The target is an abasic site processing protein from Alphaproteobacteria. Its site combines a strand lined with hydrophobic residues and a long C-terminal loop, and the 82-residue starting minibinder lays a strand along each.

Target sequence: MRWGLPGPPQFGGAPVTNIRNVKSPHWRALLAPAHRCLVPFTAFSEYEDASPKGKKQIRWFAPPGRGVLHFAGIWREWTGDYGSKKEPNAGAHLLFSFLTTEANDLVRPVHAKAMPVVLCTEAEREEWLNAPADRIEEIQSRVLPTEALEIVADDEAAQYVGGYIK

Starting binder: MSYLRARFGKDKKGEYFLRVEIVDDDDDDDDIVKYFFDFPLDKKGNPIGEGKEMLKVIANSKKDRELLDRALKKAREYIKKQ

Backbone model:
């Protein structure tokens, strides 16, 4: 059982931070069970498609009980420079991505292009970790029920103390 | 690129938590928080349940582990003063 990877790599191109086309030969070796992981989250964000240019608005999605759900993730070890030319970070790294799928009826009005593949139950998590590679497309295509998430409105739920820790 | 940042506070129930945000800075625009994970804290500022092990999973570098250690220390110090 794999409990997920440390922090996500976030790139605007390559390596890929989101995997949509699971049929691609590019991904075939990384879709094996040994490369699957669970990515824990409390909430995730999407930009509103209707945001004004230069003033992007973000909407947050979280389970109603504020419990932990998981993305269907893929991981690998990778050796190279995971930094920028300004701040190099050469060495061995653990990198991951997660699958995306079609937006469901909750997410689509905010961000129509995609949403993460969300795993809600222990059975779904075990299935993701163990299923043969030929079942990945079916798992990816499942529609997350709209009641599994809610939009977090200007979250009045939290009273922060001080600023970000540096 | 991505990086972690942390902030702590109280939820609606008055329970302390540490929020760890995964931030993407992959273009010329402002930083983008892609997702976060909340770690509930007890009345002494310690992670509850599996939170200790999940912090290790989230931090994949010495820099990130040190950041999270500083964040927990600051949370504990604040809570102790209450």
């Amino acid at each position: 059982m794999r409990w997920g990877l440390p922090g996500p790599p976030q790139f605007g191109g390559a390596p890929v931070t989101n995997i949509r086309n699971v049929k691609s030969p590019h991904w075939r070796a990384l879709l094996a069970p040994a490369h699957r992981c669970l990515v824990p989250f409390t909430a995730f964000s999407e930009y509103e498609d209707a945001s004004p240019k230069g003033k992007k608005q973000i909407r947050w999605f979280a389970p109603p009980g504020r419990g932990v759900l998981h993305f269907a993730g893929i991981w690998r070890e990778w050796t190279g420079d995971y930094g920028s030319k300004k701040e190099p970070n050469a060495g061995a790294h653990l990198l991951f991505s997660f699958l995306t799928t079609e937006a469901n009826d909750l997410v689509r009005p905010v961000h129509a292009k995609a949403m993460p593949v969300v795993l809600c139950t222990e059975a779904e998590r075990e299935e993701w970790l163990n299923a043969p590679a030929d079942r990945i497309e079916e798992i990816q295509s499942r529609v997350l029920p709209t009641e599994a998430l809610e939009i977090v409105a200007d979250d009045e739920a939290a009273q922060y103390v001080g600023g970000y820790i540096k | 690129m991505s990086y972690l940042r942390a902030r702590f506070g109280k939820d609606k129930k008055g329970e302390y938590f540490l929020r760890v945000e995964i931030v993407d800075d992959d273009d010329d625009d402002d930083d983008i928080v892609k997702y976060f994970f909340d770690f509930p804290l007890d009345k002494k500022g310690n992670p509850i349940g599996e939170g200790k092990e999940m912090l290790k999973v989230i931090a994949n570098s010495k820099k990130d582990r040190e950041l999270l250690d500083r964040a927990l220390k600051k949370a504990r110090e604040y809570i102790k003063k209450q």

All structures and binding effects here are model predictions, not experimental findings. Mutations are always in the binder, and each variant is built on and compared with the current lead, initially the starting design.

## Variant 1

With K10→Q + D11→F + D24→E + Y35→R, computed binding goes down sharply. The model cannot place this variant reliably. Binder Y35 originally rests against target V39, F41, F44 and F71, a hydrophobic pocket that probably suits a charged arginine poorly, though any of the four mutations could contribute.

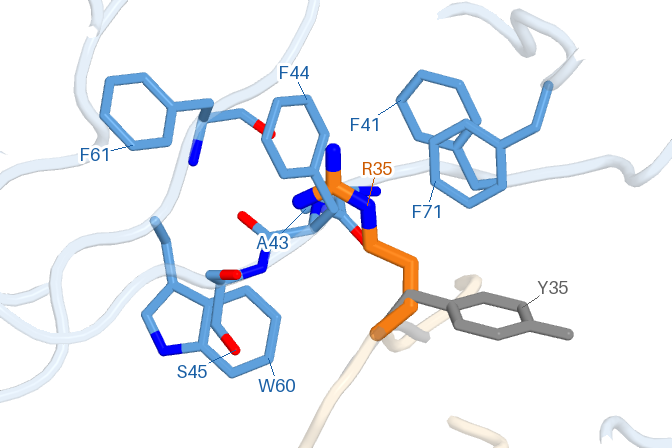
Y35→R, laid onto the earlier design's pose, near target F41, F44 and F71, with the old side chain gray, the new one orange and target residues blue. Throughout, dashed lines are the polar contacts of just the one model drawn; the text follows the consensus of the predictions, so the two can differ.

## Variant 2

R5→N + D11→F + K12→A + D38→H underperforms badly in silico. In the lead, binder R5 hydrogen-bonds to target Y164, while K12 and D38 contact target A157 and T42. Both halves of the interface are altered at once, and no dependable pose remains to show which change matters.

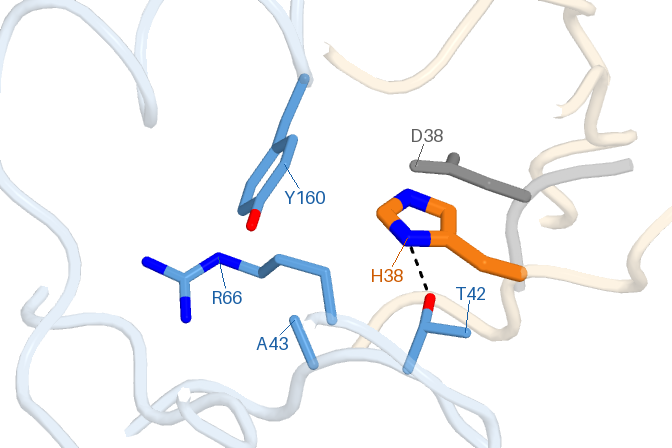
D38→H beside target T42, A43 and R66.

## Variant 3

Computed binding goes down with I22→L + V33→I + Y35→I + A59→F. The binder shifts: I35 reaches target W3 and F98 but lacks tyrosine's contacts with V39 and F44, and binder I33 loses valine's packing against target W60. Binder L22 newly meets target W3 and F96, while F59 finds no lasting partner. Poorer filling of the pocket is one possible cause.

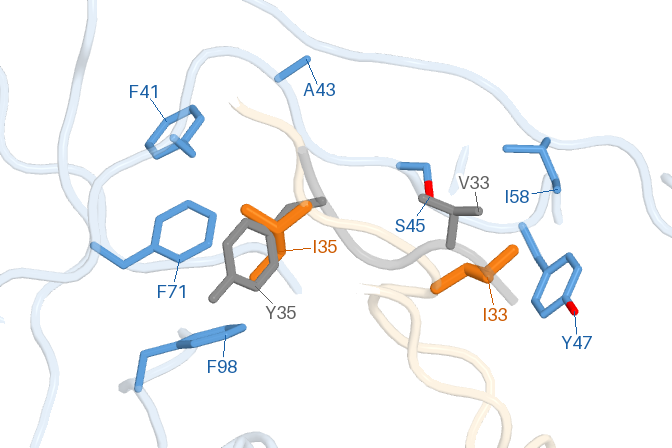
Y35→I and V33→I among target F41, S45, F71 and F98.

## Variant 4

I32→N underperforms in silico. Asparagine keeps isoleucine's contact with target Y47 and adds a hydrogen bond to it, but the binder moves. The new bond may not repay the loss of a hydrophobic side chain against that ring.

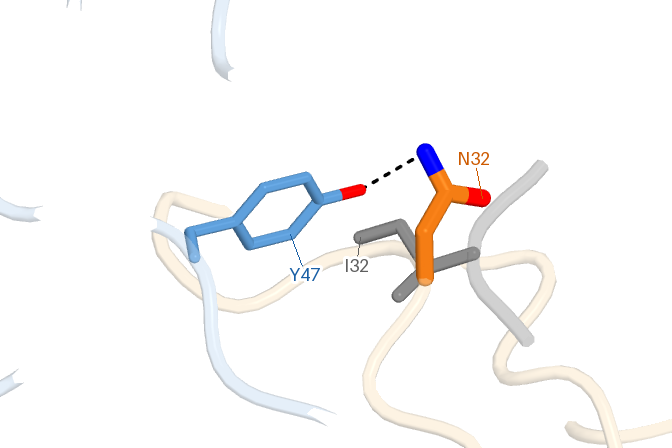
I32→N next to target Y47.

## Variant 5

R19→F sends computed binding far down. Binder R19 hydrogen-bonds to target Y160, which phenylalanine's side chain cannot do, and the predicted placement becomes uncertain. This suggests that the polar contact helps secure the target's C-terminal loop.

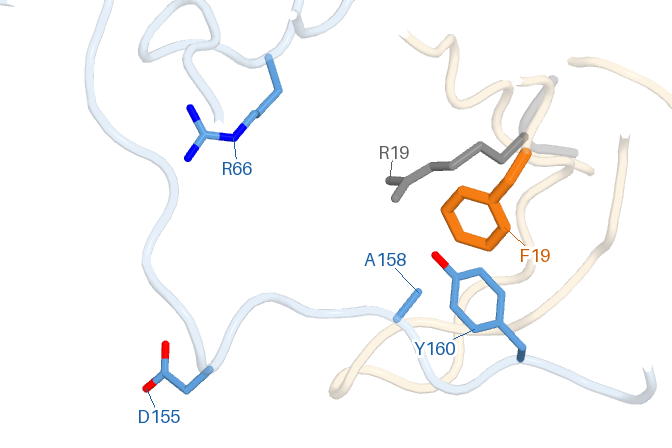
R19→F near target D155, A158 and Y160.

## Variant 6

R7→L + R19→K + V23→F + Y35→W heavily underperforms in silico, with no trustworthy pose. Leucine cannot reproduce the hydrogen bond from binder R7 to the backbone of target G162, lysine may fall short of target Y160, and tryptophan may crowd the pocket. These possibilities cannot be separated.

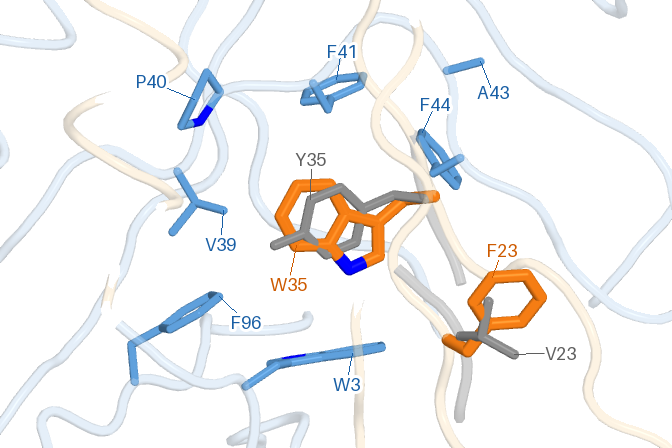
Y35→W and V23→F with target W3, V39, F41 and F44.

## Variant 7

For F36→M, computed binding goes down. Binder F36 pairs its backbone with target T42 and A43 and packs against both, as well as W60. The variant's position is uncertain, but flexible methionine plausibly supports this strand pairing less well than a flat ring.

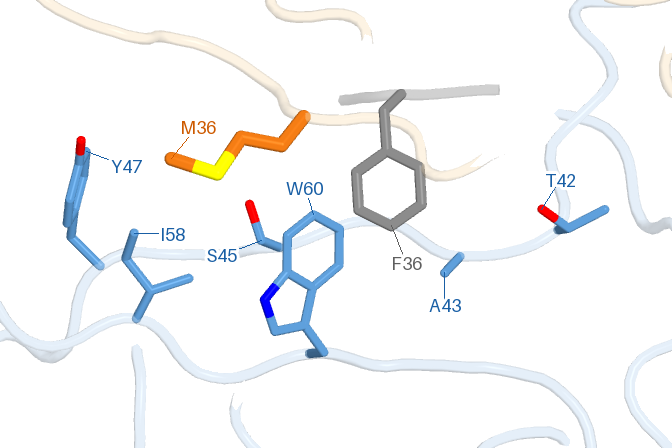
F36→M near target T42, A43 and W60.

## Variant 8

Y35→F outperforms the starting design in silico and becomes the current lead. The ring retains target V39, F41, F44 and F71 and adds F96 and F98. Only a hydroxyl is removed, so the pocket appears to prefer a wholly nonpolar ring.

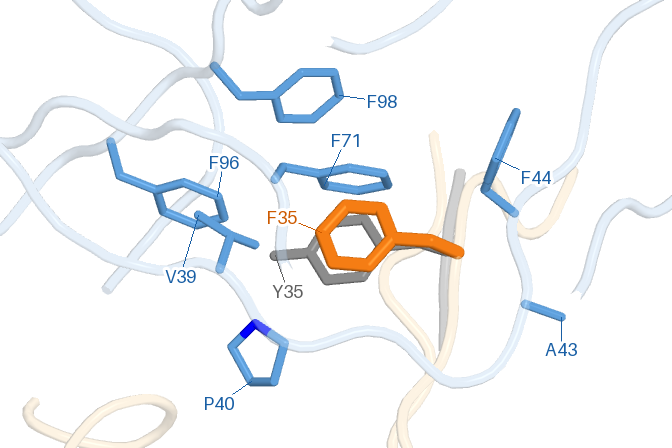
Y35→F among target V39, F44, F71, F96 and F98.

## Variant 9

M1→F leaves computed binding essentially unchanged. In the current lead, binder M1 only grazes target R2 and Y82, whereas phenylalanine lies against target P15, Y82 and G83. Binder D29 meanwhile loses its packing with target K56. The extra contact at the chain's end brings no net benefit, and the mutation is dropped.

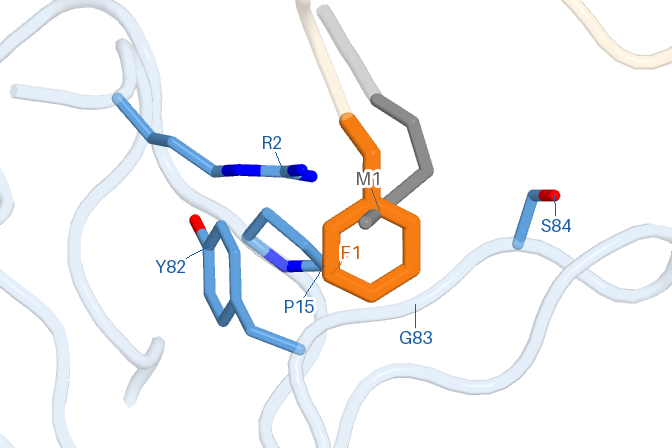
M1→F beside target P15, Y82 and G83.

## Variant 10

Computed binding goes up with F37→T + N60→T, and both join the current lead. Binder F37 packs against target P40, F41 and V68; threonine keeps only P40 but hydrogen-bonds to its backbone. Binder T60, like asparagine, bonds to the backbone of target M1 and touches L94. The new bond at 37 is a plausible source of the gain, though neither mutation is tested alone.

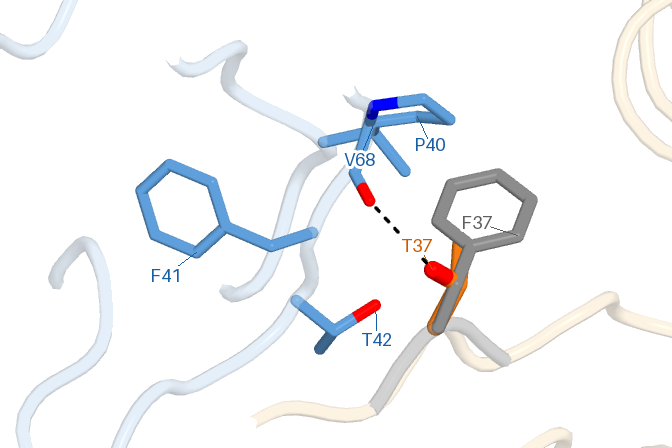
F37→T with target P40, F41 and V68.

## Variant 11

G9→Q + D28→F + K34→P + F35→Y underperforms by a wide margin in silico. The binder shifts, Y35 gives up target F96 and F98, and P34 loses lysine's packing against target W3. Binder F28 picks up target A14, but Q9 makes no stable contact. Hydrogen bonds from binder R5 to target Y164 and binder F8 to target V161 also disappear. Restoring the hydroxyl probably explains only part of the drop.

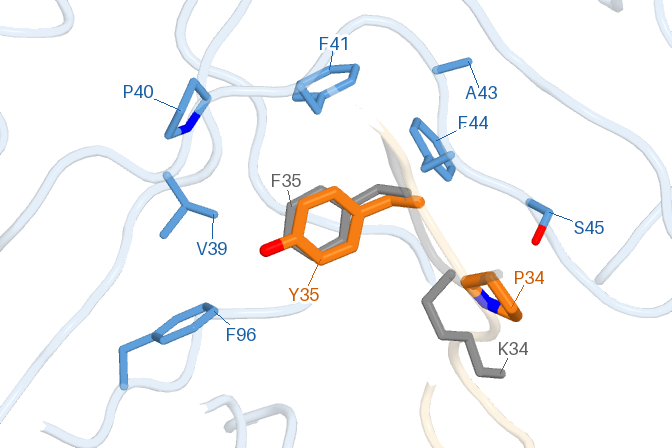
F35→Y and K34→P near target F41, F44, S45 and F96.

## Variant 12

K34→M + S61→E performs on a par with the current lead in silico and is not kept. Binder M34 preserves the packing against target W3 and the backbone bonds to S45, suggesting that lysine's charge is dispensable. Binder E61 reaches target R2 and H93, where serine had no regular partner, while binder F35 loses target F98.

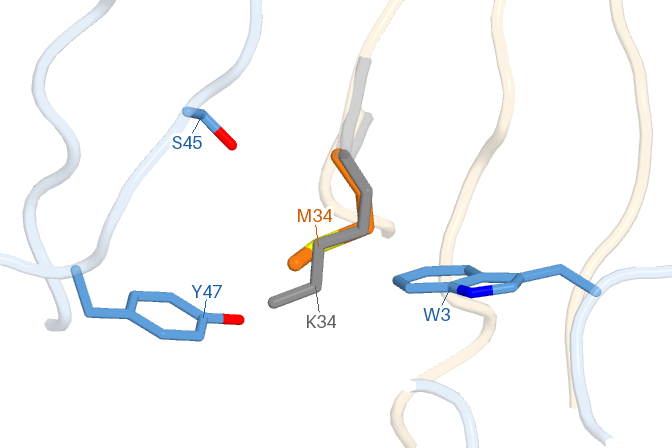
K34→M near target W3, S45 and Y47.

## Variant 13

Computed binding holds steady with S2→T, so serine stays. Threonine keeps the contacts with target W3 and adds a backbone hydrogen bond to target R2, while binder F35 again loses target F98. Either small hydroxyl side chain seems acceptable.

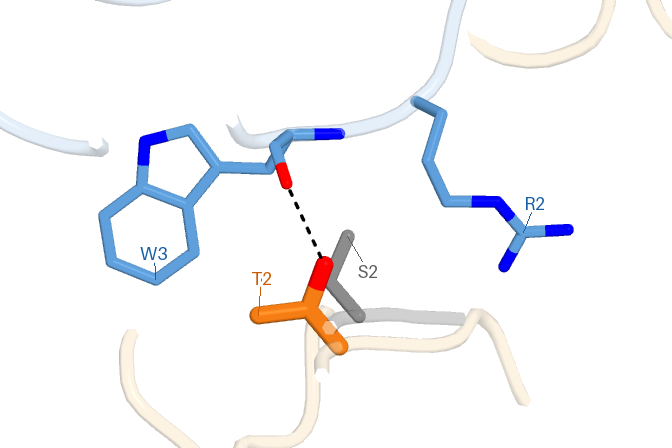
S2→T beside target R2 and W3.

## Variant 14

S61→E alone makes no appreciable difference to computed binding and is set aside. Glutamate forms a salt bridge with target R2 and a hydrogen bond to H93, and binder D64 also pairs with that arginine. The cost of taking these charges out of water may cancel their attraction.

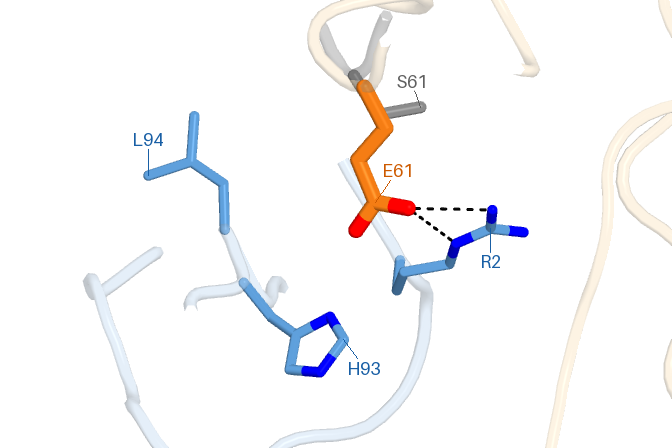
S61→E with target R2, H93 and L94.

## Variant 15

I22→H + D24→K + S61→E + A71→G outperforms the current lead in silico and replaces it. Binder positions 22 and 24 still pack against target W3, and the longer K24 adds a hydrogen bond to target T17. Binder E61 bonds to target N89 and H93. Binder G71 largely lets go of target I165, which binder A6 now touches, and binder F35 gains target W3. Since S61→E alone is neutral, the gain probably needs at least one of the other mutations.

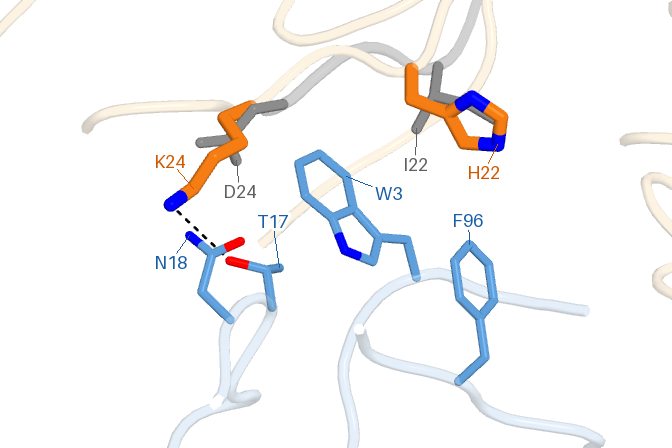
D24→K and I22→H near target W3, T17 and N18.

## Variant 16

With T60→D, computed binding stays about level, and threonine is retained. Aspartate keeps the bond to the backbone of target M1 but loses L94. Backbone bonds from binder S2, F8 and K10 also lapse; the contacts do not explain why these losses cost so little.

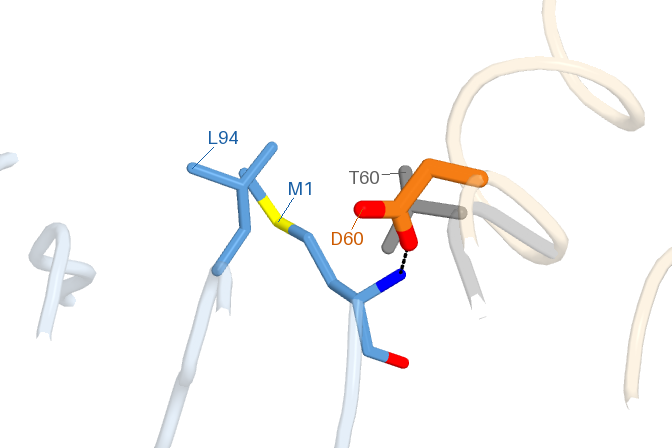
T60→D beside target M1 and L94.

## What the predictions favor

The best design is variant 15, carrying I22→H + D24→K + Y35→F + F37→T + N60→T + S61→E + A71→G. It far outperforms the start in silico, with a confidently modelled interface.

Final binder: MSYLRARFGKDKKGEYFLRVEHVKDDDDDDDIVKFFTDFPLDKKGNPIGEGKEMLKVIATEKKDRELLDRGLKKAREYIKKQ

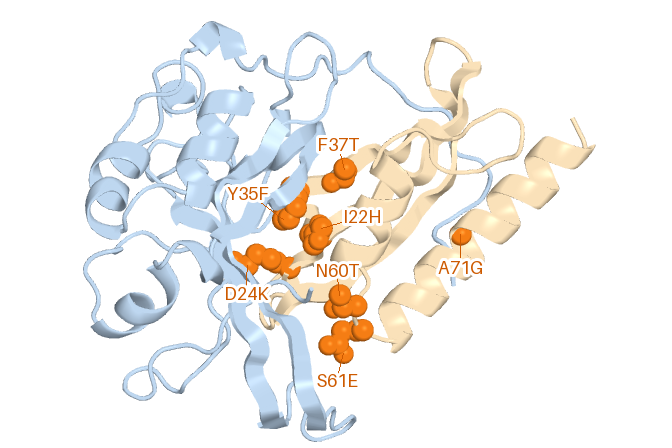
The final complex, with the target pale blue, the binder pale orange and side chains that differ from the start as orange spheres.

The predictions favor two stretches of backbone pairing: binder 34–36 along target T42–S45, and binder 6–10 along target Q159–I165. On the first, single mutations support phenylalanine at binder 35 for the hydrophobic pocket, an aromatic ring at 36 against target W60, and a hydrophobic side chain at 32 against target Y47. On the second, they support keeping binder R19, the hydrogen-bond partner of target Y160; binder R5, R7 and E21 also engage target Y164, though their individual value is untested.

Threonine at binder 37 and 60, and H22 and K24 against target W3, are favored only as parts of combinations. Binder positions 1, 2, 60 and 61 tolerate the single swaps tried, but added contacts there do not by themselves raise computed binding.

The models argue against a hydroxyl on the ring at binder 35, asparagine at 32, methionine at 36 and phenylalanine at 19. Arginine, isoleucine and tryptophan at 35 also warrant caution, although each appears only alongside other mutations.